Client: The target is a bAvd-like domain-containing protein from the PVC group: MRARPPIYTRYYDLLGWLLDRTAKFPKNMRFGLVQKIEAIGLSLLEHFIEALYRKDRGTLYQPVNIELEKLRVFLRLAHDRGLLSGEQLRFAVGEIDEIGRMWHGWAGKAASEADR

The starting binder is: DDDDDDEETKAVVEAIVKAAIAEYRANPGDPIAQHRARFRGVARLLDHGDEVKPDGDKLSKAESEILFALGDGDIDKAEKLLAEYLQ

This is the structural model for those sequences.
Amino acid sequence: MRARPPIYTRYYDLLGWLLDRTAKFPKNMRFGLVQKIEAIGLSLLEHFIEALYRKDRGTLYQPVNIELEKLRVFLRLAHDRGLLSGEQLRFAVGEIDEIGRMWHGWAGKAASEADR
Amino acid sequence: DDDDDDEETKAVVEAIVKAAIAEYRANPGDPIAQHRARFRGVARLLDHGDEVKPDGDKLSKAESEILFALGDGDIDKAEKLLAEYLQ
């Protein structure tokens, strides 16, 4: 198995924690908010795996940034609905922001070069 | 911090935070292991707060300050705040 970069390990740990949280959300949220959060979370994991193997990981730069923003928005909505505490939201968003900075460093230059 | 519930809560918080700090300090020069130590500590504090306060904010202000010092990687600050919390 390929060596995992730090961003992958950080995101993997965050995703595990998030999935544990959404498992506790009320069942009536399952086909709406929970499904969106889980779908975005898993899609991000897939994109980080693809970035390990693709020559052109710069093409993933904006899609991943958009999904990180969607995740922030849906977690804030979960908090507004009383499904996450203020501390849980602040923790998750802090981790997402750090992952976004790491992603910029890992893929941001490649994205600029690909646009040429 | 005056009754049996407060003392039990303090003991749980102490155990979680001390374990996270010890794990962090056992891994000098290993930023991934250091992150995982902090992450585990924060996650455990958040889970404990969830158990004791099902509604509203899950941690006291003092506990939240420890949590975010630990999460920010300010291990010395987290340790100082823990000492103040335990008095």

Consultant: All structures and effects on binding here come from a prediction model, not from laboratory tests.

Client: The first variant changes the binder's arginine 36 to lysine, leucine 59 to alanine and phenylalanine 68 to leucine. On the target, Arg36 touches Thr9 and pairs with Asp13, Leu59 grazes Glu87, and Phe68 rests against Glu87 and Arg90. Does this strengthen the hold?

Consultant: No, predicted binding gets weaker. No reliable pose emerges, and the three substitutions can't be judged separately.

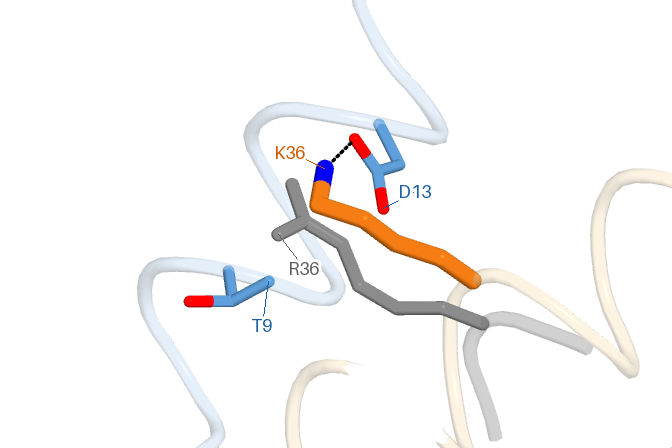
Arginine 36 to lysine near Thr9 and Asp13, with the old side chain gray, the new one orange and target residues blue. Here and below, any dashes link polar atoms that lie close in one sampled model; a bond that most other predictions lack is treated as absent in the text.

Client: Ile32, in the binder's second helix, touches target Pro6 and Thr9. Is isoleucine 32 to lysine an upgrade?

Consultant: No, it's a predicted downgrade. Lysine meets the target's Pro5, Pro6 and Arg4 backbone, but neither it nor Arg36 now touches Thr9. Positive charge may suit this arginine-rich stretch poorly.

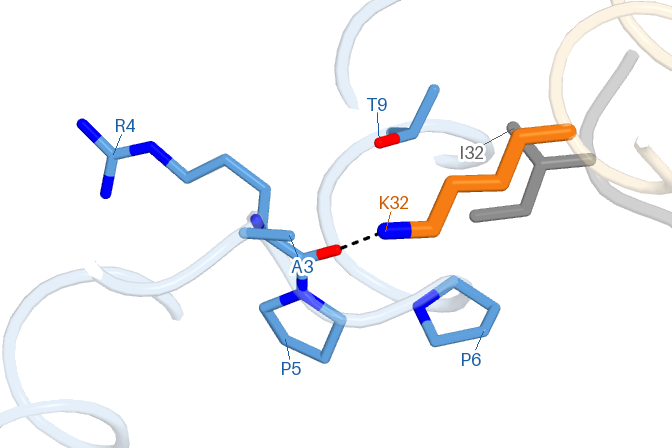
Isoleucine 32 to lysine, with target Arg4, Pro5, Pro6 and Thr9.

Client: Val42 sits against target Phe91. If I change valine 42 to isoleucine, does binding go down?

Consultant: Yes, it drops sharply in the prediction, with no dependable pose. The space may be too tight for one more carbon.

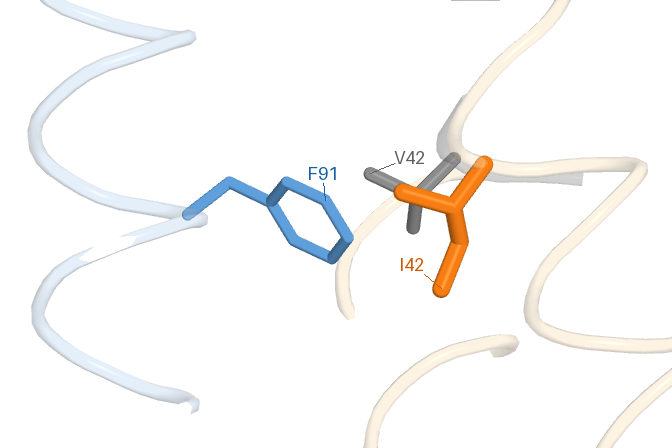
Valine 42 to isoleucine beside target Phe91.

Client: Does phenylalanine 68 to tryptophan, in the third helix against target Glu87 and Arg90, strengthen binding?

Consultant: Yes, predicted binding strengthens, making this the baseline. Tryptophan keeps both partners, reaches Phe91 and hydrogen bonds to Glu87, so its broader ring and NH group probably both help. Elsewhere, binder His35 gains a hydrogen bond to target Glu95, while Leu46 leaves target Trp17.

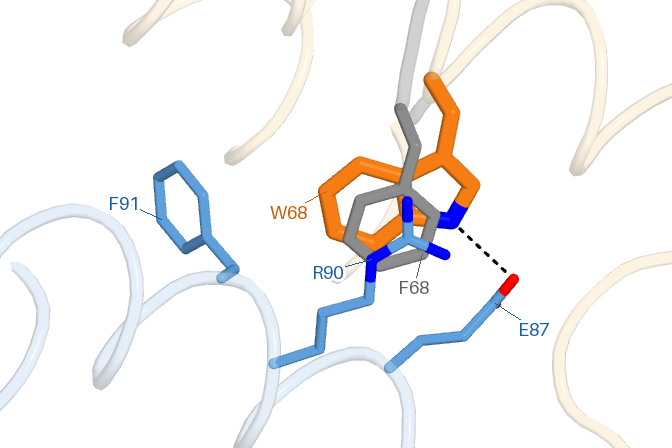
Phenylalanine 68 to tryptophan, with target Glu87, Arg90 and Phe91.

Client: Leu46 lies against target Glu87, Gln88 and Phe91. Is leucine 46 to alanine an upgrade?

Consultant: No, it's a large predicted downgrade, with no convincing pose. Alanine is probably too short to fill that space.

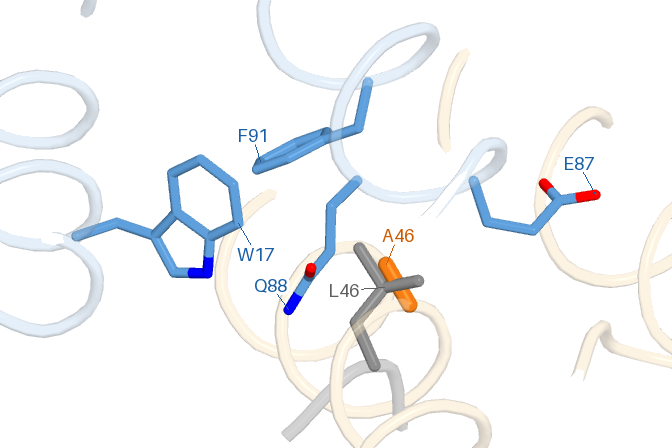
Leucine 46 to alanine among target Trp17, Glu87, Gln88 and Phe91.

Client: Take threonine 9 to serine, isoleucine 32 to glutamate and histidine 35 to arginine. The binder's Thr9 has no steady contact, Ile32 touches the target's Pro6 and Thr9, and His35 meets Arg10 and Glu95. Does binding go down?

Consultant: No, it's predicted to go up, and all three enter the baseline. Glu32 hydrogen bonds to target Thr9, Arg35 forms a salt bridge with Asp13, and Ser9 stays clear of the target. Those bonds may outweigh the like charges of Glu32 near Asp13 and Arg35 against Arg10. Binder Arg38 is also no longer close to Arg10. No single substitution can take the credit.

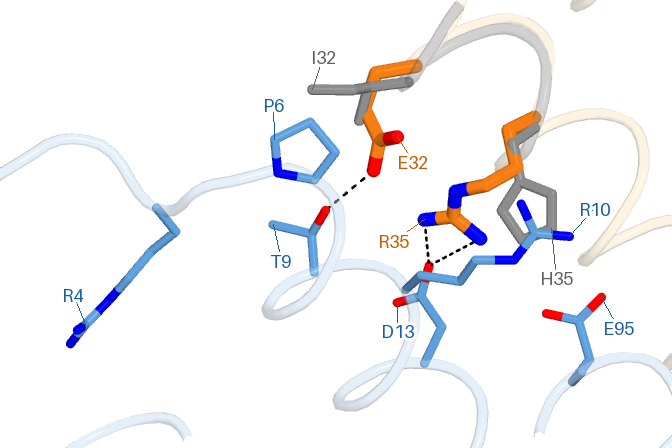
Histidine 35 to arginine and isoleucine 32 to glutamate, with target Thr9, Arg10 and Asp13.

Client: Next come arginine 35 to tyrosine, phenylalanine 39 to alanine and leucine 67 to lysine. Arg35 meets target Arg10 and Asp13, Phe39 nestles among Asp13, Leu14, Trp17, Phe91 and Glu95, and Leu67 has no steady contact. Does the hold strengthen?

Consultant: No, predicted binding gets much weaker, without a reliable pose. Losing the buried ring or the salt bridge could each contribute.

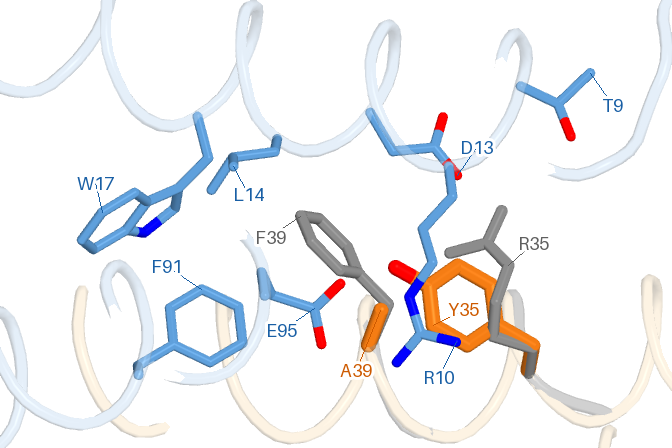
Phenylalanine 39 to alanine and arginine 35 to tyrosine, laid onto the earlier pose, near target Arg10, Asp13, Trp17 and Phe91.

Client: What about glutamate 32 to histidine, phenylalanine 39 to lysine and leucine 59 to tyrosine? Glu32 bonds to target Thr9, Phe39 fills that same pocket, and Leu59, in a loop, has no lasting contact. Is it an upgrade?

Consultant: No, it's a steep predicted downgrade, and the pose is uncertain. A charge in a largely hydrophobic pocket is a plausible cause, though it isn't isolated here.

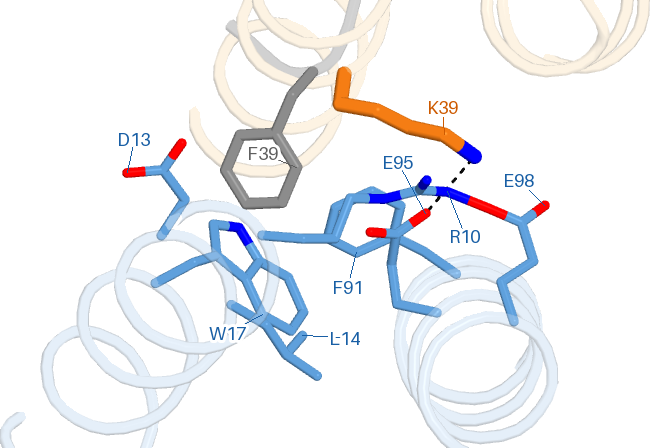
Phenylalanine 39 to lysine among target Leu14, Trp17, Phe91 and Glu95.

Client: If I change only glutamate 32 to aspartate, where Glu32 bonds to target Thr9, does binding go down?

Consultant: No, it holds steady in the prediction, and the baseline keeps glutamate. Aspartate merely brushes target Pro6, so the Thr9 bond looks dispensable.

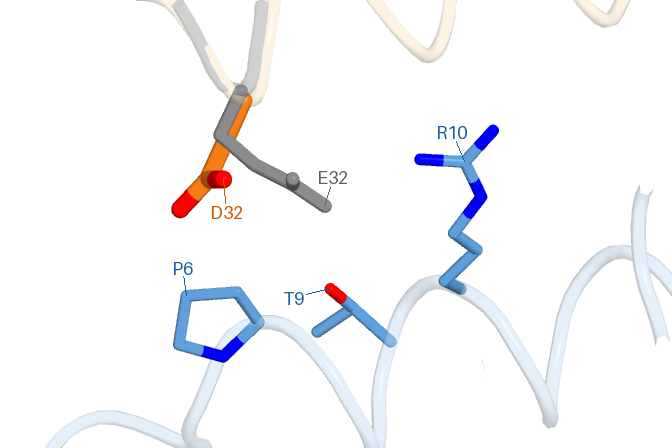
Glutamate 32 to aspartate, with target Pro6, Thr9 and Arg10.

Client: Arg35 lies against target Arg10 and pairs with Asp13. Does arginine 35 to tyrosine alone strengthen binding?

Consultant: No, predicted binding weakens greatly. Tyrosine still touches Arg10 and hydrogen bonds to Glu95, but that apparently can't replace the Asp13 salt bridge.

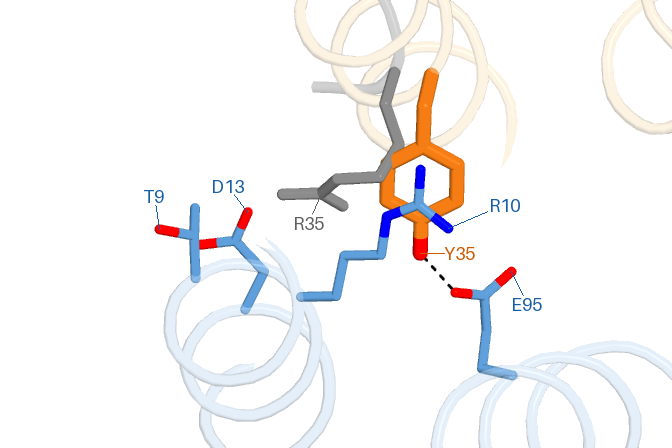
Arginine 35 to tyrosine, with target Arg10, Asp13 and Glu95.

Client: Is phenylalanine 39 to tyrosine, in the pocket by target Leu14, Trp17 and Phe91, an upgrade?

Consultant: No, it's a major predicted downgrade. Tyrosine hydrogen bonds to the backbone of Asp13 and Leu14, but loses its packing against Leu14, Trp17 and Glu95. The hydroxyl likely keeps the ring from seating properly.

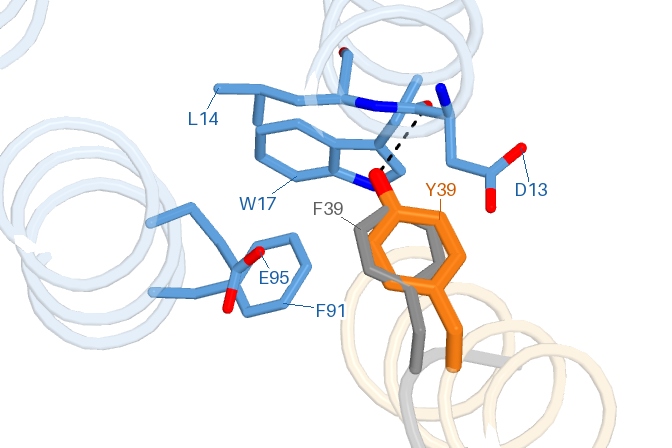
Phenylalanine 39 to tyrosine, with target Asp13, Leu14, Trp17 and Phe91.

Client: Arg36 also pairs with target Asp13. With arginine 36 to alanine, does binding go down?

Consultant: No, predicted binding is about level, and the baseline keeps arginine. Alanine hardly reaches Asp13, but Arg35 may be partner enough for that charge.

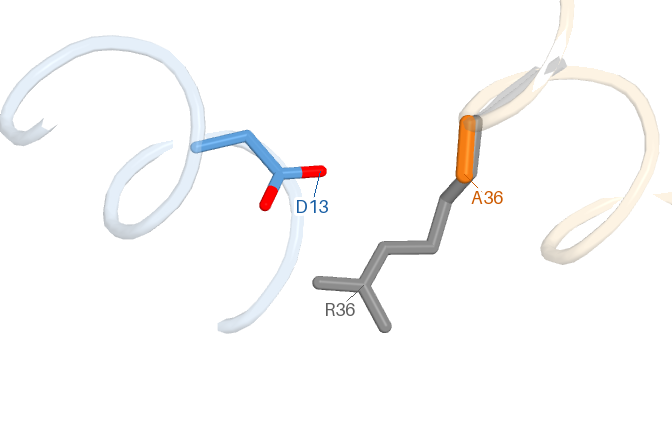
Arginine 36 to alanine beside target Asp13.

Client: Asp47 forms a salt bridge with target Arg21. Does aspartate 47 to serine strengthen the hold?

Consultant: No, the modelled hold gets weaker. Uncharged serine only skims Arg21, suggesting that this salt bridge matters.

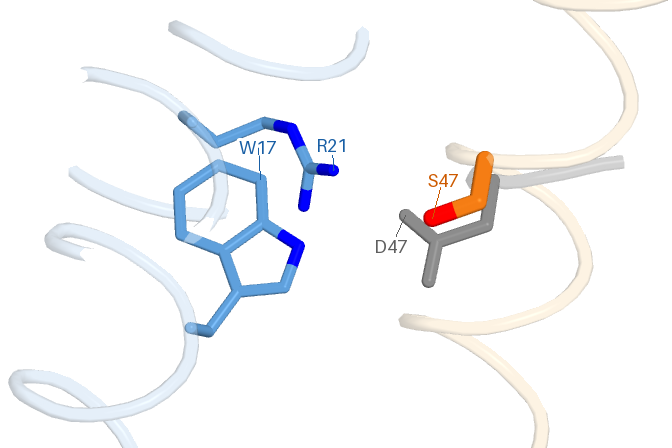
Aspartate 47 to serine, with target Trp17 and Arg21.

Client: Consider glutamate 32 to arginine, arginine 35 to asparagine and phenylalanine 39 to tyrosine, at the contacts with target Thr9, Asp13 and the Trp17 pocket, respectively. Is that an upgrade?

Consultant: No, it's a large predicted downgrade, with no trustworthy pose. Tyr39 does comparable harm alone, so this says little about the other two.

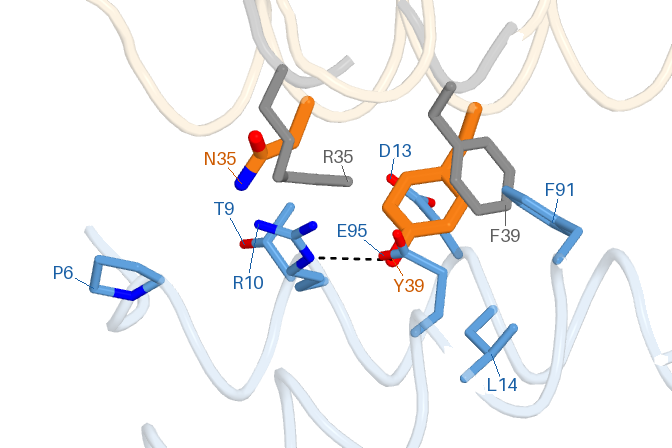
Phenylalanine 39 to tyrosine and arginine 35 to asparagine, with target Arg10, Asp13, Leu14 and Phe91.

Client: Asp50 hydrogen bonds to target Gln88, Ser64 bonds to Glu87, and Trp68 covers Glu87, Arg90 and Phe91. With aspartate 50 to isoleucine, serine 64 to isoleucine and tryptophan 68 to arginine, does binding go down?

Consultant: Yes, it's predicted to drop. The isoleucines touch the same partners without hydrogen bonding, and Arg68 leaves Phe91 and lies against the like-charged Arg90. Any of these could contribute.

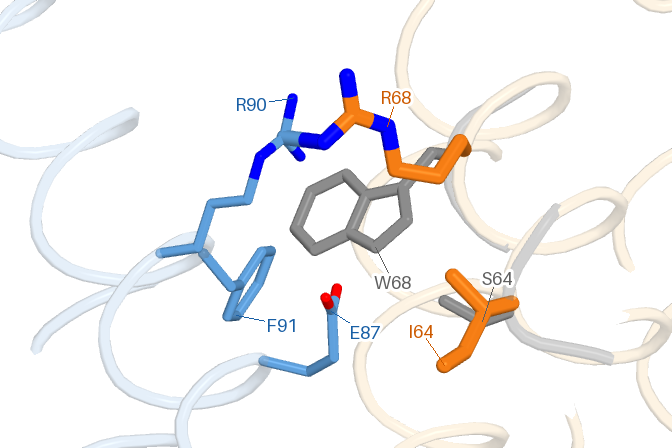
Tryptophan 68 to arginine and serine 64 to isoleucine, with target Glu87, Arg90 and Phe91.

Client: Gly71, in the third helix, has no steady target contact. Does glycine 71 to tyrosine strengthen binding?

Consultant: Yes, predicted binding strengthens, and this becomes the baseline. The ring settles against target Phe91 and Glu95, with hydrogen bonds to Glu95 and the backbone of Gly94 and Glu95. It seems to fill space that glycine leaves empty.

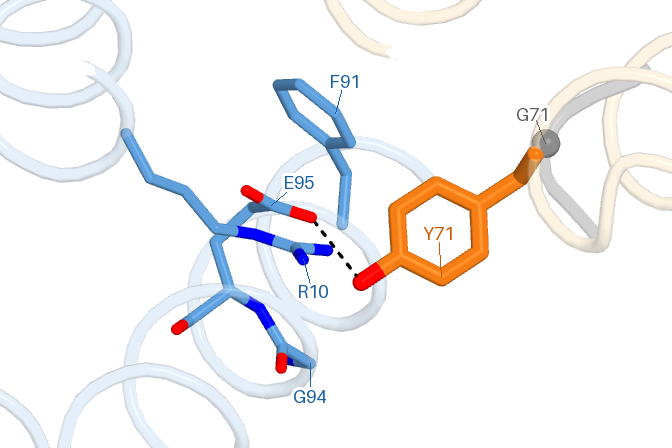
Glycine 71 to tyrosine, with target Phe91, Gly94 and Glu95.

Client: Which design is best overall?

Consultant: That last one, carrying Ser9, Glu32, Arg35, Trp68 and Tyr71. It is predicted to bind far better than the start, with a confidently modelled interface: DDDDDDEESKAVVEAIVKAAIAEYRANPGDPEAQRRARFRGVARLLDHGDEVKPDGDKLSKAESEILWALYDGDIDKAEKLLAEYLQ

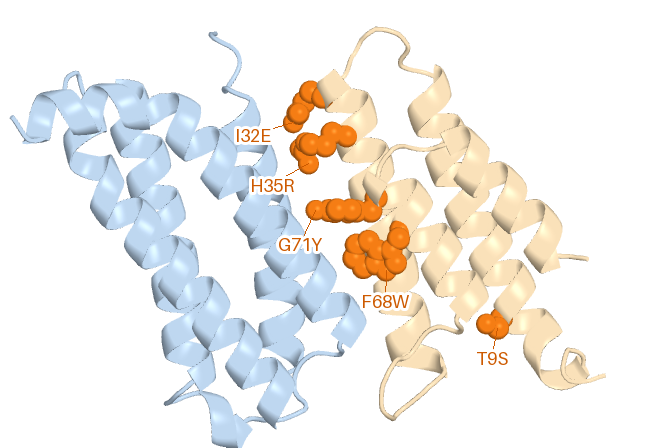
The final complex, with the target pale blue, the binder pale orange and side chains that differ from the start as orange spheres.

Client: So what does this target want from a binder?

Consultant: The predictions favor a snug hydrophobic core around target Phe91 and Trp17, made of the binder's Phe39, Val42 and Leu46. They favor extending it with large aromatics that also hydrogen bond: Trp68 to target Glu87, and Tyr71 to Gly94 and Glu95. At the edges, they favor Arg35 opposite target Asp13 and Asp47 opposite Arg21. Position 32 takes either acidic residue, and 36 tolerates alanine. The polar contacts at 50 and 64 may help, though neither is varied alone.

They argue against a hydroxyl on the ring at 39, extra bulk at 42, a small side chain at 46, lysine at 32, tyrosine at 35 and losing the charge at 47.